Designing a minibinder against the ABC transporter domain of Dictyostelium discoideum ABC transporter A family member 9

Target sequence: VIIEGLTKHYVGRPKPSVDNLYLSVRKGEVLGFLGANGAGKTTTISMLTGLYTPTSGTAHVAGLDIRYDMDNIHHVIGVAMQFDIFWEDLSCVETLLYFTRLKGVPPEREIQSVESILKEVNLFEVKERLVKELSGGMKRRLSFAVAMTGDSSIIFLDEPSTGISSELRRDLWRTINDLKKNRSIILTTHSMEEADVLSSRIAIISQGKLQCIGTQNHLKAKFGDGYSVRIN

Starting binder: MKILTYPASEMSHFELMKLVFHLSEEFKERTGDMDAKIEVKQRRKGDEIIVDVVFEAENEIEEWVIIIDLRDQ

Co-folded model of the target and the binder:
């Protein structure tokens, strides 16, 4: 992912929500966007995934330009937003088959793909359970499973543990850590702990602008042994 | 409760996700609660798809129903 001067200025606001952002994410990397609410994290992901159009600048996702190639980008990315749109009367298997088919997976590979994904997110034992019967934590894991459909090489996670109880958060982090294998991940968070646990590099965003970026070790060397960086 | 109706030809899964995202961001901005809970349920009822959307902040709940009409496919 390559971001070049990406800007979003919503009509009626005094300043841009994302302001001239430059950033790159390498293949196989996990980048955490860390910032306070309103810092521009969700707006950045929304532009990369086609939910909003940039005011100016651009980005390339898997070499595809977000201004012109979004339909093709959707074939190679997976997205888990802060909400899910599920058919409540479908099972986990049926739900994943639906999304697998939307991604254009050949019929002969559908079941094996779905079952492999269900195992990866620890939902295989409940694969026949209806979505309406799932706990909130199980629905969130199904959301991650949906993002994995179609052999997506780039996964976007928007605030992945938001709305999840603290008891279940560590289990979700473990699931996300398993998704890193053979994938690039871009996630947003306002939690320093979540960013530290999940990311290979952390980008600190404040007021729509990149403030600093580095590995946890690089940030420790710059700011000391604790993550006491104040986010404005 | 607010109600929106669309023909199925105008409301793909991506367009539905985009609509819900935009509504959720407006709710978060208006209430100031960026941790607001978002729940979406989708079901079929005859020739319609019913999408129930609930946004919940600390002191406010907002409900939408999005109806997708299948009859003109």

All structures and binding effects here were predicted rather than measured, and they may be mistaken.

The first mutant carried M17Y in the binder's first helix, and predicted affinity increased. Methionine had rested on the target's F83. Tyrosine also reached target L51, M81 and I85 and hydrogen-bonded to the backbone of F83. Although binder F21 lost contact with M81, the ring probably filled this hydrophobic patch better while adding a polar anchor. This mutant became the incumbent, the best design so far and the basis for further swaps.

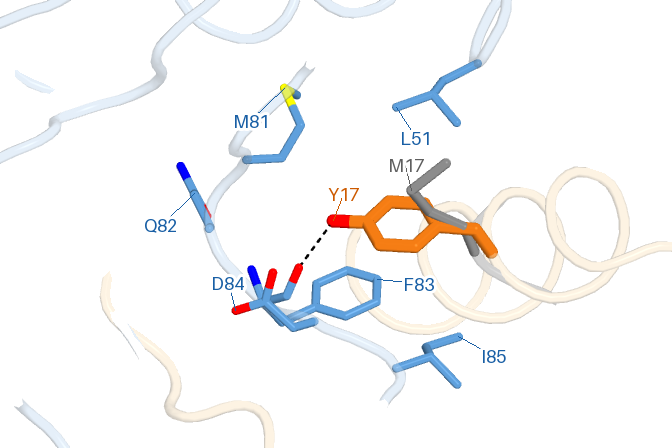
M17Y near target L51, M81, F83 and I85, with the old side chain gray, the new one orange and target residues blue. Throughout, dashed lines are the polar contacts of just the one model drawn; a bond that most other predictions lack is treated as absent in the text.

With F14D+E25K, both in that helix, predicted affinity fell sharply. Binder F14 had lain against target G50, L51 and H74, whereas aspartate found no lasting partner. K25 left target Y52, and binder H22 lost its hold on L51 and Y52. Replacing a packed ring with a small charged group was a plausible cause, though either swap could have contributed.

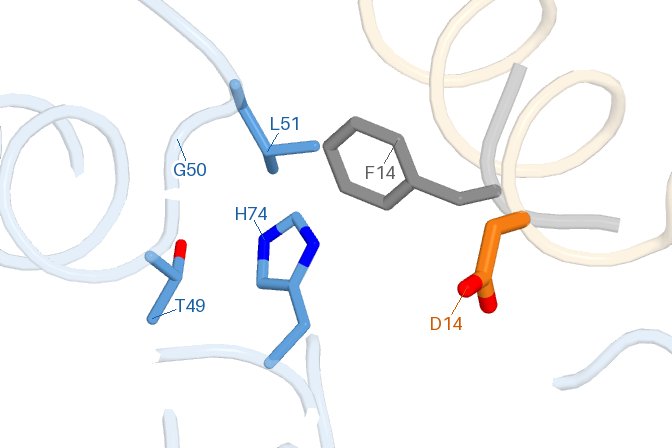
F14D beside target G50, L51 and H74.

L16K+K18F+V20Y+I38V was expected to reduce affinity greatly. The original residues had met target I85, L51 and F83, with binder I38 reaching F83 from the second strand. The mutant could not be placed reliably on the target, so there were no new contacts to explain the loss.

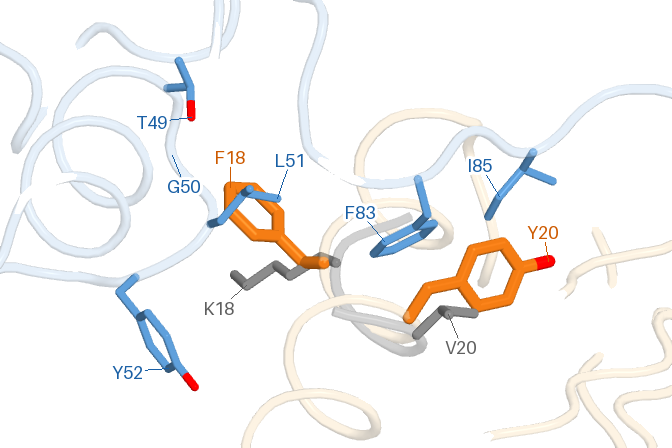
K18F and V20Y laid onto the earlier pose, near target L51, F83 and I85.

For H22W+E25L, the predicted effect was negative. Both new side chains still leaned on target Y52, but histidine's hydrogen bond to the target's L51 backbone disappeared, as did binder V20's contact with I85. Extra hydrophobic surface apparently did not make up for these losses.

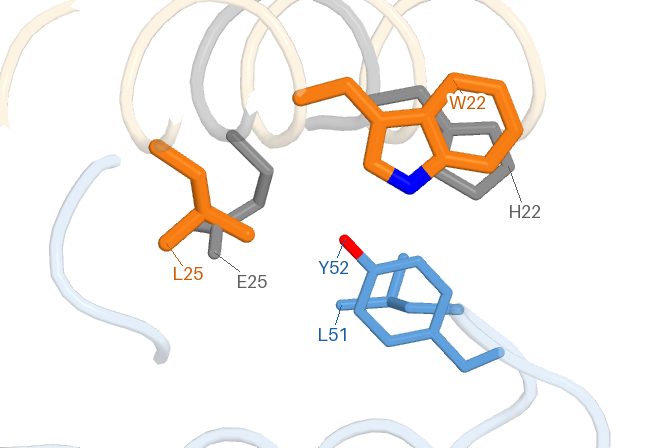
H22W and E25L beside target L51 and Y52.

V20Y+E29K brought a large decrease in predicted affinity. Binder V20 had fitted against target F83 and I85, and binder E29 had formed a salt bridge with target R13. No dependable pose emerged. Tyrosine may have been too bulky, and lysine would have put like charges together.

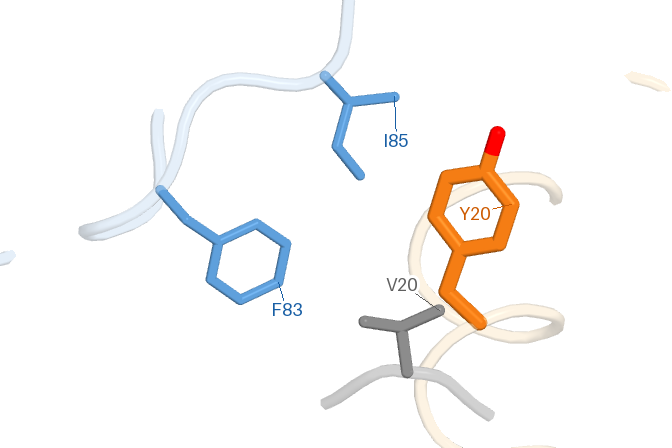
V20Y beside target F83 and I85.

The predicted effect of F21L+Q42L was strongly negative. Binder F21 had spanned target T42, S46, L51, Y52 and F83, of which leucine kept only F83. Binder Y17 and H22 also lost their hydrogen bonds to the target backbone. Since L42, on the second strand, preserved its backbone pairing with target F86 and E88, the missing ring was the likelier cause. The incumbent stayed.

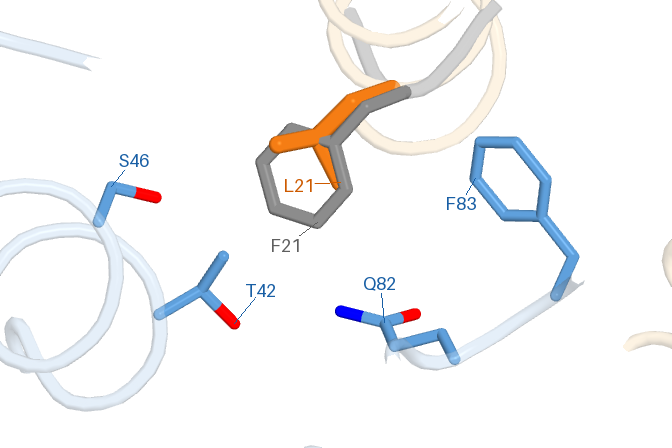
F21L, with the old binder laid onto the new pose, near target T42, S46 and F83.

F14M+F21R+K28N+E29Q was also expected to reduce affinity severely. It removed two well-packed rings, binder K28's hydrogen bond to target Q82 and the charge that paired with target R13. Without a trustworthy pose, the blame could not be divided.

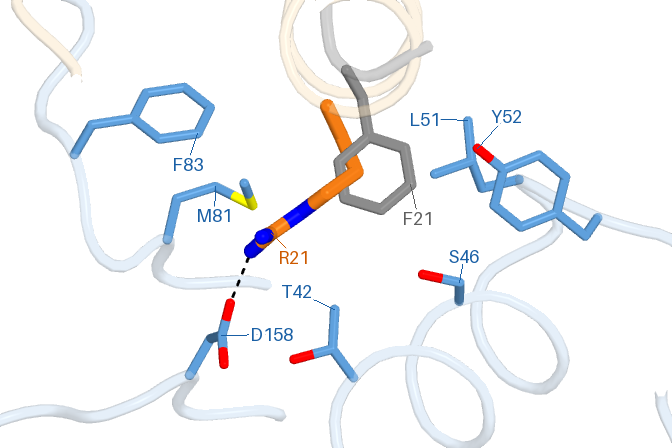
F21R among target T42, S46, L51, Y52, M81 and F83.

Next came H13Y+E25M+Q42M+R43Y, and predicted affinity rose. In the helix, binder H13 had touched target I85, F99 and L102. Tyrosine kept these, added Y98 and hydrogen-bonded to the I85 backbone. M25 stayed on target Y52. On the strand, M42 traded a backbone hydrogen bond with target F86 for packing against it, while Y43 only grazed the target. Binder F21 also regained M81. No swap could claim sole credit, and all four passed into the new incumbent.

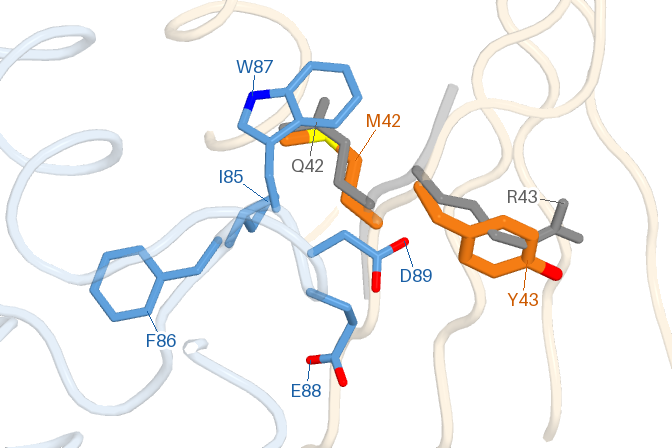
Q42M and R43Y along target I85, F86, W87, E88 and D89.

S24W+I49T was expected to enhance affinity. The binder's small helical S24 had scarcely reached target F83, whereas tryptophan covered both Q82 and F83. On the third strand, T49 gave up most of isoleucine's contact with target W87, and binder K28 lost its hydrogen bond to Q82. The added ring surface probably outweighed these losses, although it was not tested alone. Both swaps were carried forward.

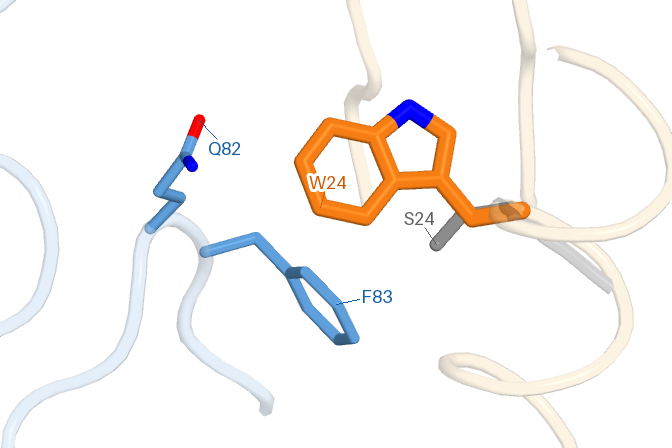
S24W beside target Q82 and F83.

Predicted affinity decreased with F14I+Y17L+M25N+E29I. Binder I14 kept target H74 but lost G50 and L51, while L17 lost M81, I85 and the hydrogen bond to F83. N25 moved from target Y52 to Y10, and I29 touched R13 without a salt bridge. Binder H22 switched its hydrogen bond from L51 to Y52. The smaller side chains at 14 and 17 seemed to leave the hydrophobic surface underfilled.

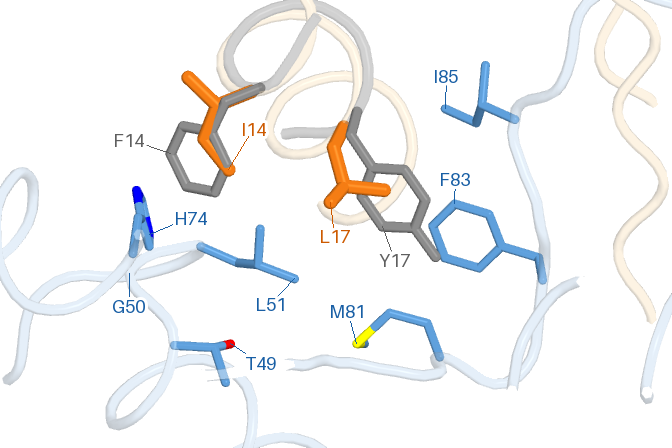
Y17L and F14I near target G50, L51, H74, M81, F83 and I85.

M34E+K45E left predicted affinity essentially unchanged, and the incumbent stood. In a binder loop, glutamate lay against target N37 and G38 just as methionine had. Strand position 45 made no stable contact with either charge.

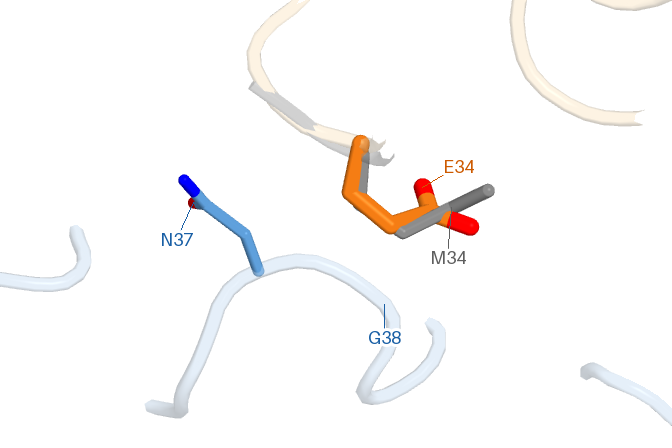
M34E beside target N37 and G38.

Y13L on its own had a negative predicted effect. Leucine still touched target I85, Y98 and F99, but had no hydroxyl to bond with the I85 backbone. Binder Y17 shifted its hydrogen bond from F83 to I85 and left L51, and binder H22 moved its bond from L51 to Y52. This suggested that tyrosine at 13 helped seat the whole helix.

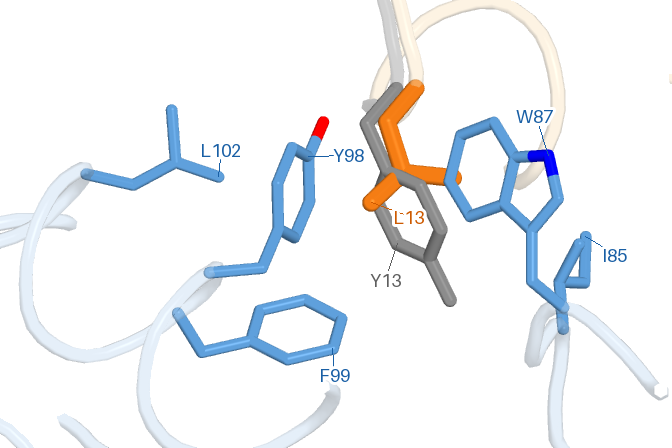
Y13L near target I85, Y98, F99 and L102.

The predicted effect of E10Q was neutral. Neither side chain in this binder loop engaged the target consistently, so removing the charge apparently mattered little, and the swap was not kept.

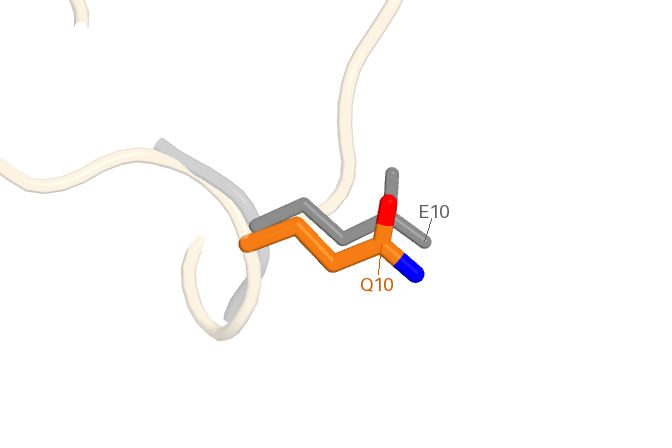
E10Q, with no target residue close enough to be drawn.

Nor did A57G appreciably change predicted affinity. This position on the binder's third strand lay outside the interface with either residue, and alanine remained.

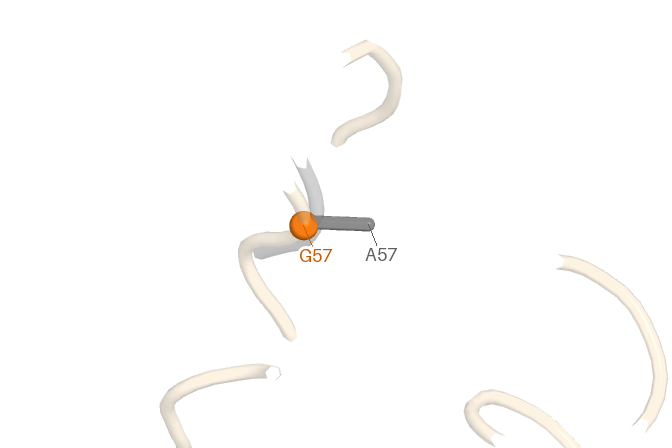
A57G, with no target residue near enough to show.

E26D+M34E was expected to leave affinity about where it was. Binder position 26, in the helix, had no regular partner before or after, and E34 again matched methionine's contacts with target N37 and G38. Neither swap was retained.

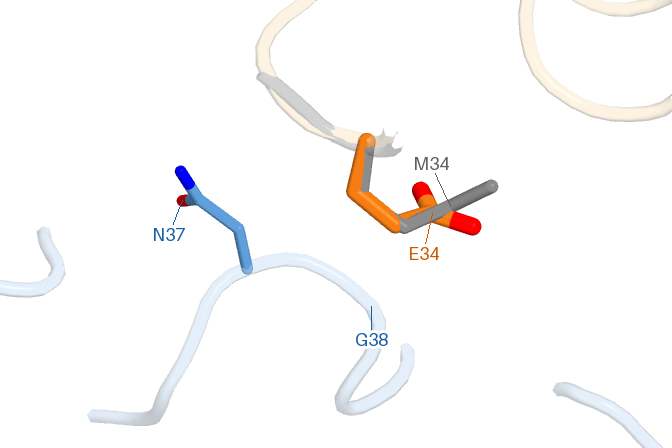
M34E next to target N37 and G38.

F14Y+L16Q+F21Y+H22F decreased predicted affinity markedly. Binder Y14 gained hydrogen bonds to the backbone of target T49, G50 and L51, and Y21 gained one to S46. However, Y21 lost M81, Q16 drew away from I85, and F22 lost the L51 hydrogen bond and most contact with Y52, which binder M25 also left. New hydrogen bonds apparently could not compensate for looser packing, perhaps because burying polar groups means stripping away their water.

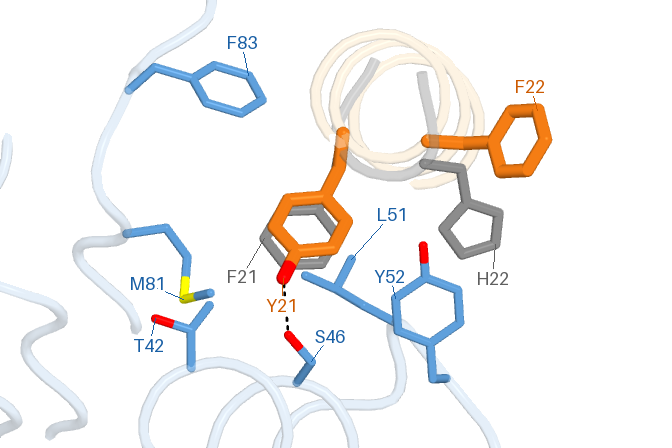
F21Y and H22F near target T42, S46, L51, Y52, M81 and F83.

With E26D+D35L, predicted affinity held roughly steady and the incumbent remained. Binder loop residue D35 had hydrogen-bonded to target N37, and leucine simply rested against it instead. Position 26 again stayed clear of the target.

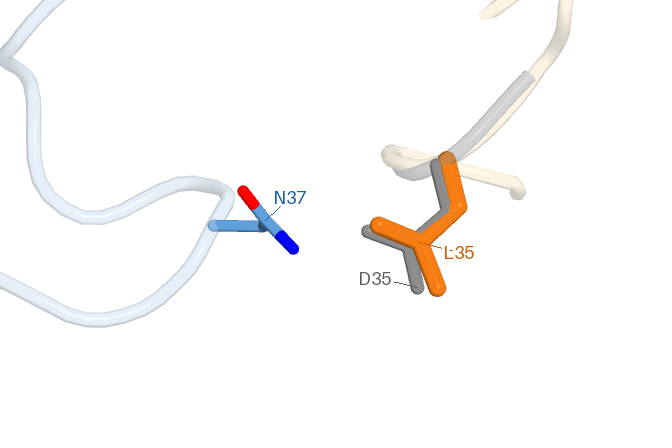
D35L beside target N37.

For V20F+W24E, the predicted effect was heavily negative. Binder V20 and W24 had both lain on target F83, with valine also touching I85 and tryptophan Q82. The mutant had no reliable pose. Crowding at 20 would fit the earlier tyrosine mutants, but exchanging tryptophan for a charged side chain could also have been responsible.

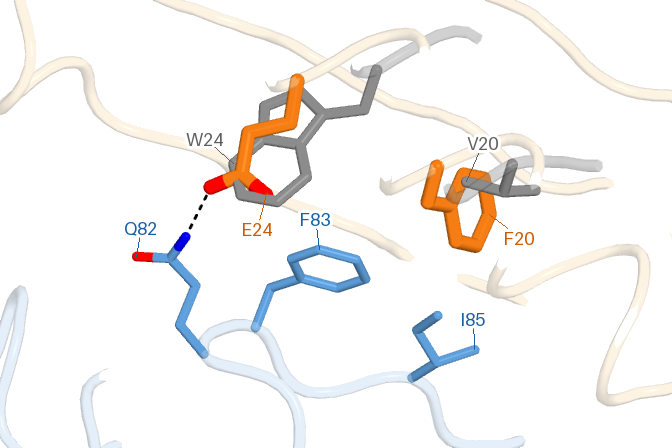
V20F and W24E near target Q82, F83 and I85.

The best design overall therefore carried H13Y+M17Y+S24W+E25M+Q42M+R43Y+I49T. Its interface was modelled with confidence, and its predicted affinity was far higher than that of the starting binder.

Final binder: MKILTYPASEMSYFELYKLVFHLWMEFKERTGDMDAKIEVKMYRKGDETIVDVVFEAENEIEEWVIIIDLRDQ

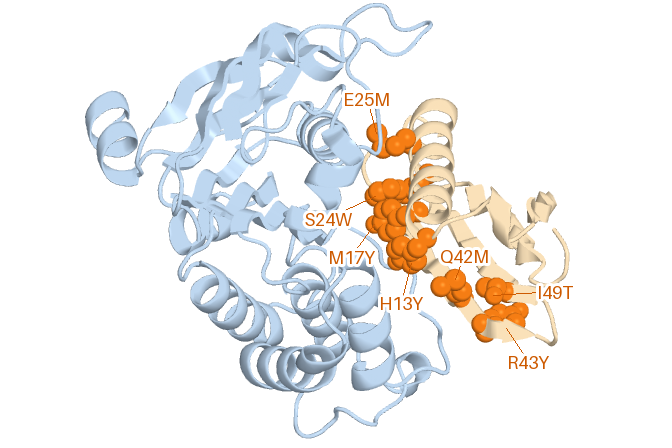
The final complex, with the target pale blue, the binder pale orange and side chains differing from the start as orange spheres.

So what did this target want? The predictions favored a helix laying aromatic side chains across the hydrophobic surface around target L51, M81, F83 and I85. The clearest evidence, from single swaps, was for tyrosine at binder positions 13 and 17, each combining packing with a hydrogen bond to the target backbone. Combined swaps pointed less directly to phenylalanine at 14 and 21, tryptophan at 24 and a compact valine at 20.

Around that core, the favored design kept binder L16 on target I85, H22 bonded to the L51 backbone, M25 on Y52 and an acidic residue at 29 facing R13, while its second strand paired with the backbone of target E88. Binder positions 10, 26, 34, 35, 45 and 57 tolerated the swaps tried, with no predicted gain. The predictions argued against shrinking or charging the core aromatics, putting a ring at 20, replacing H22 with a larger ring, and giving up close packing for extra hydrogen bonds.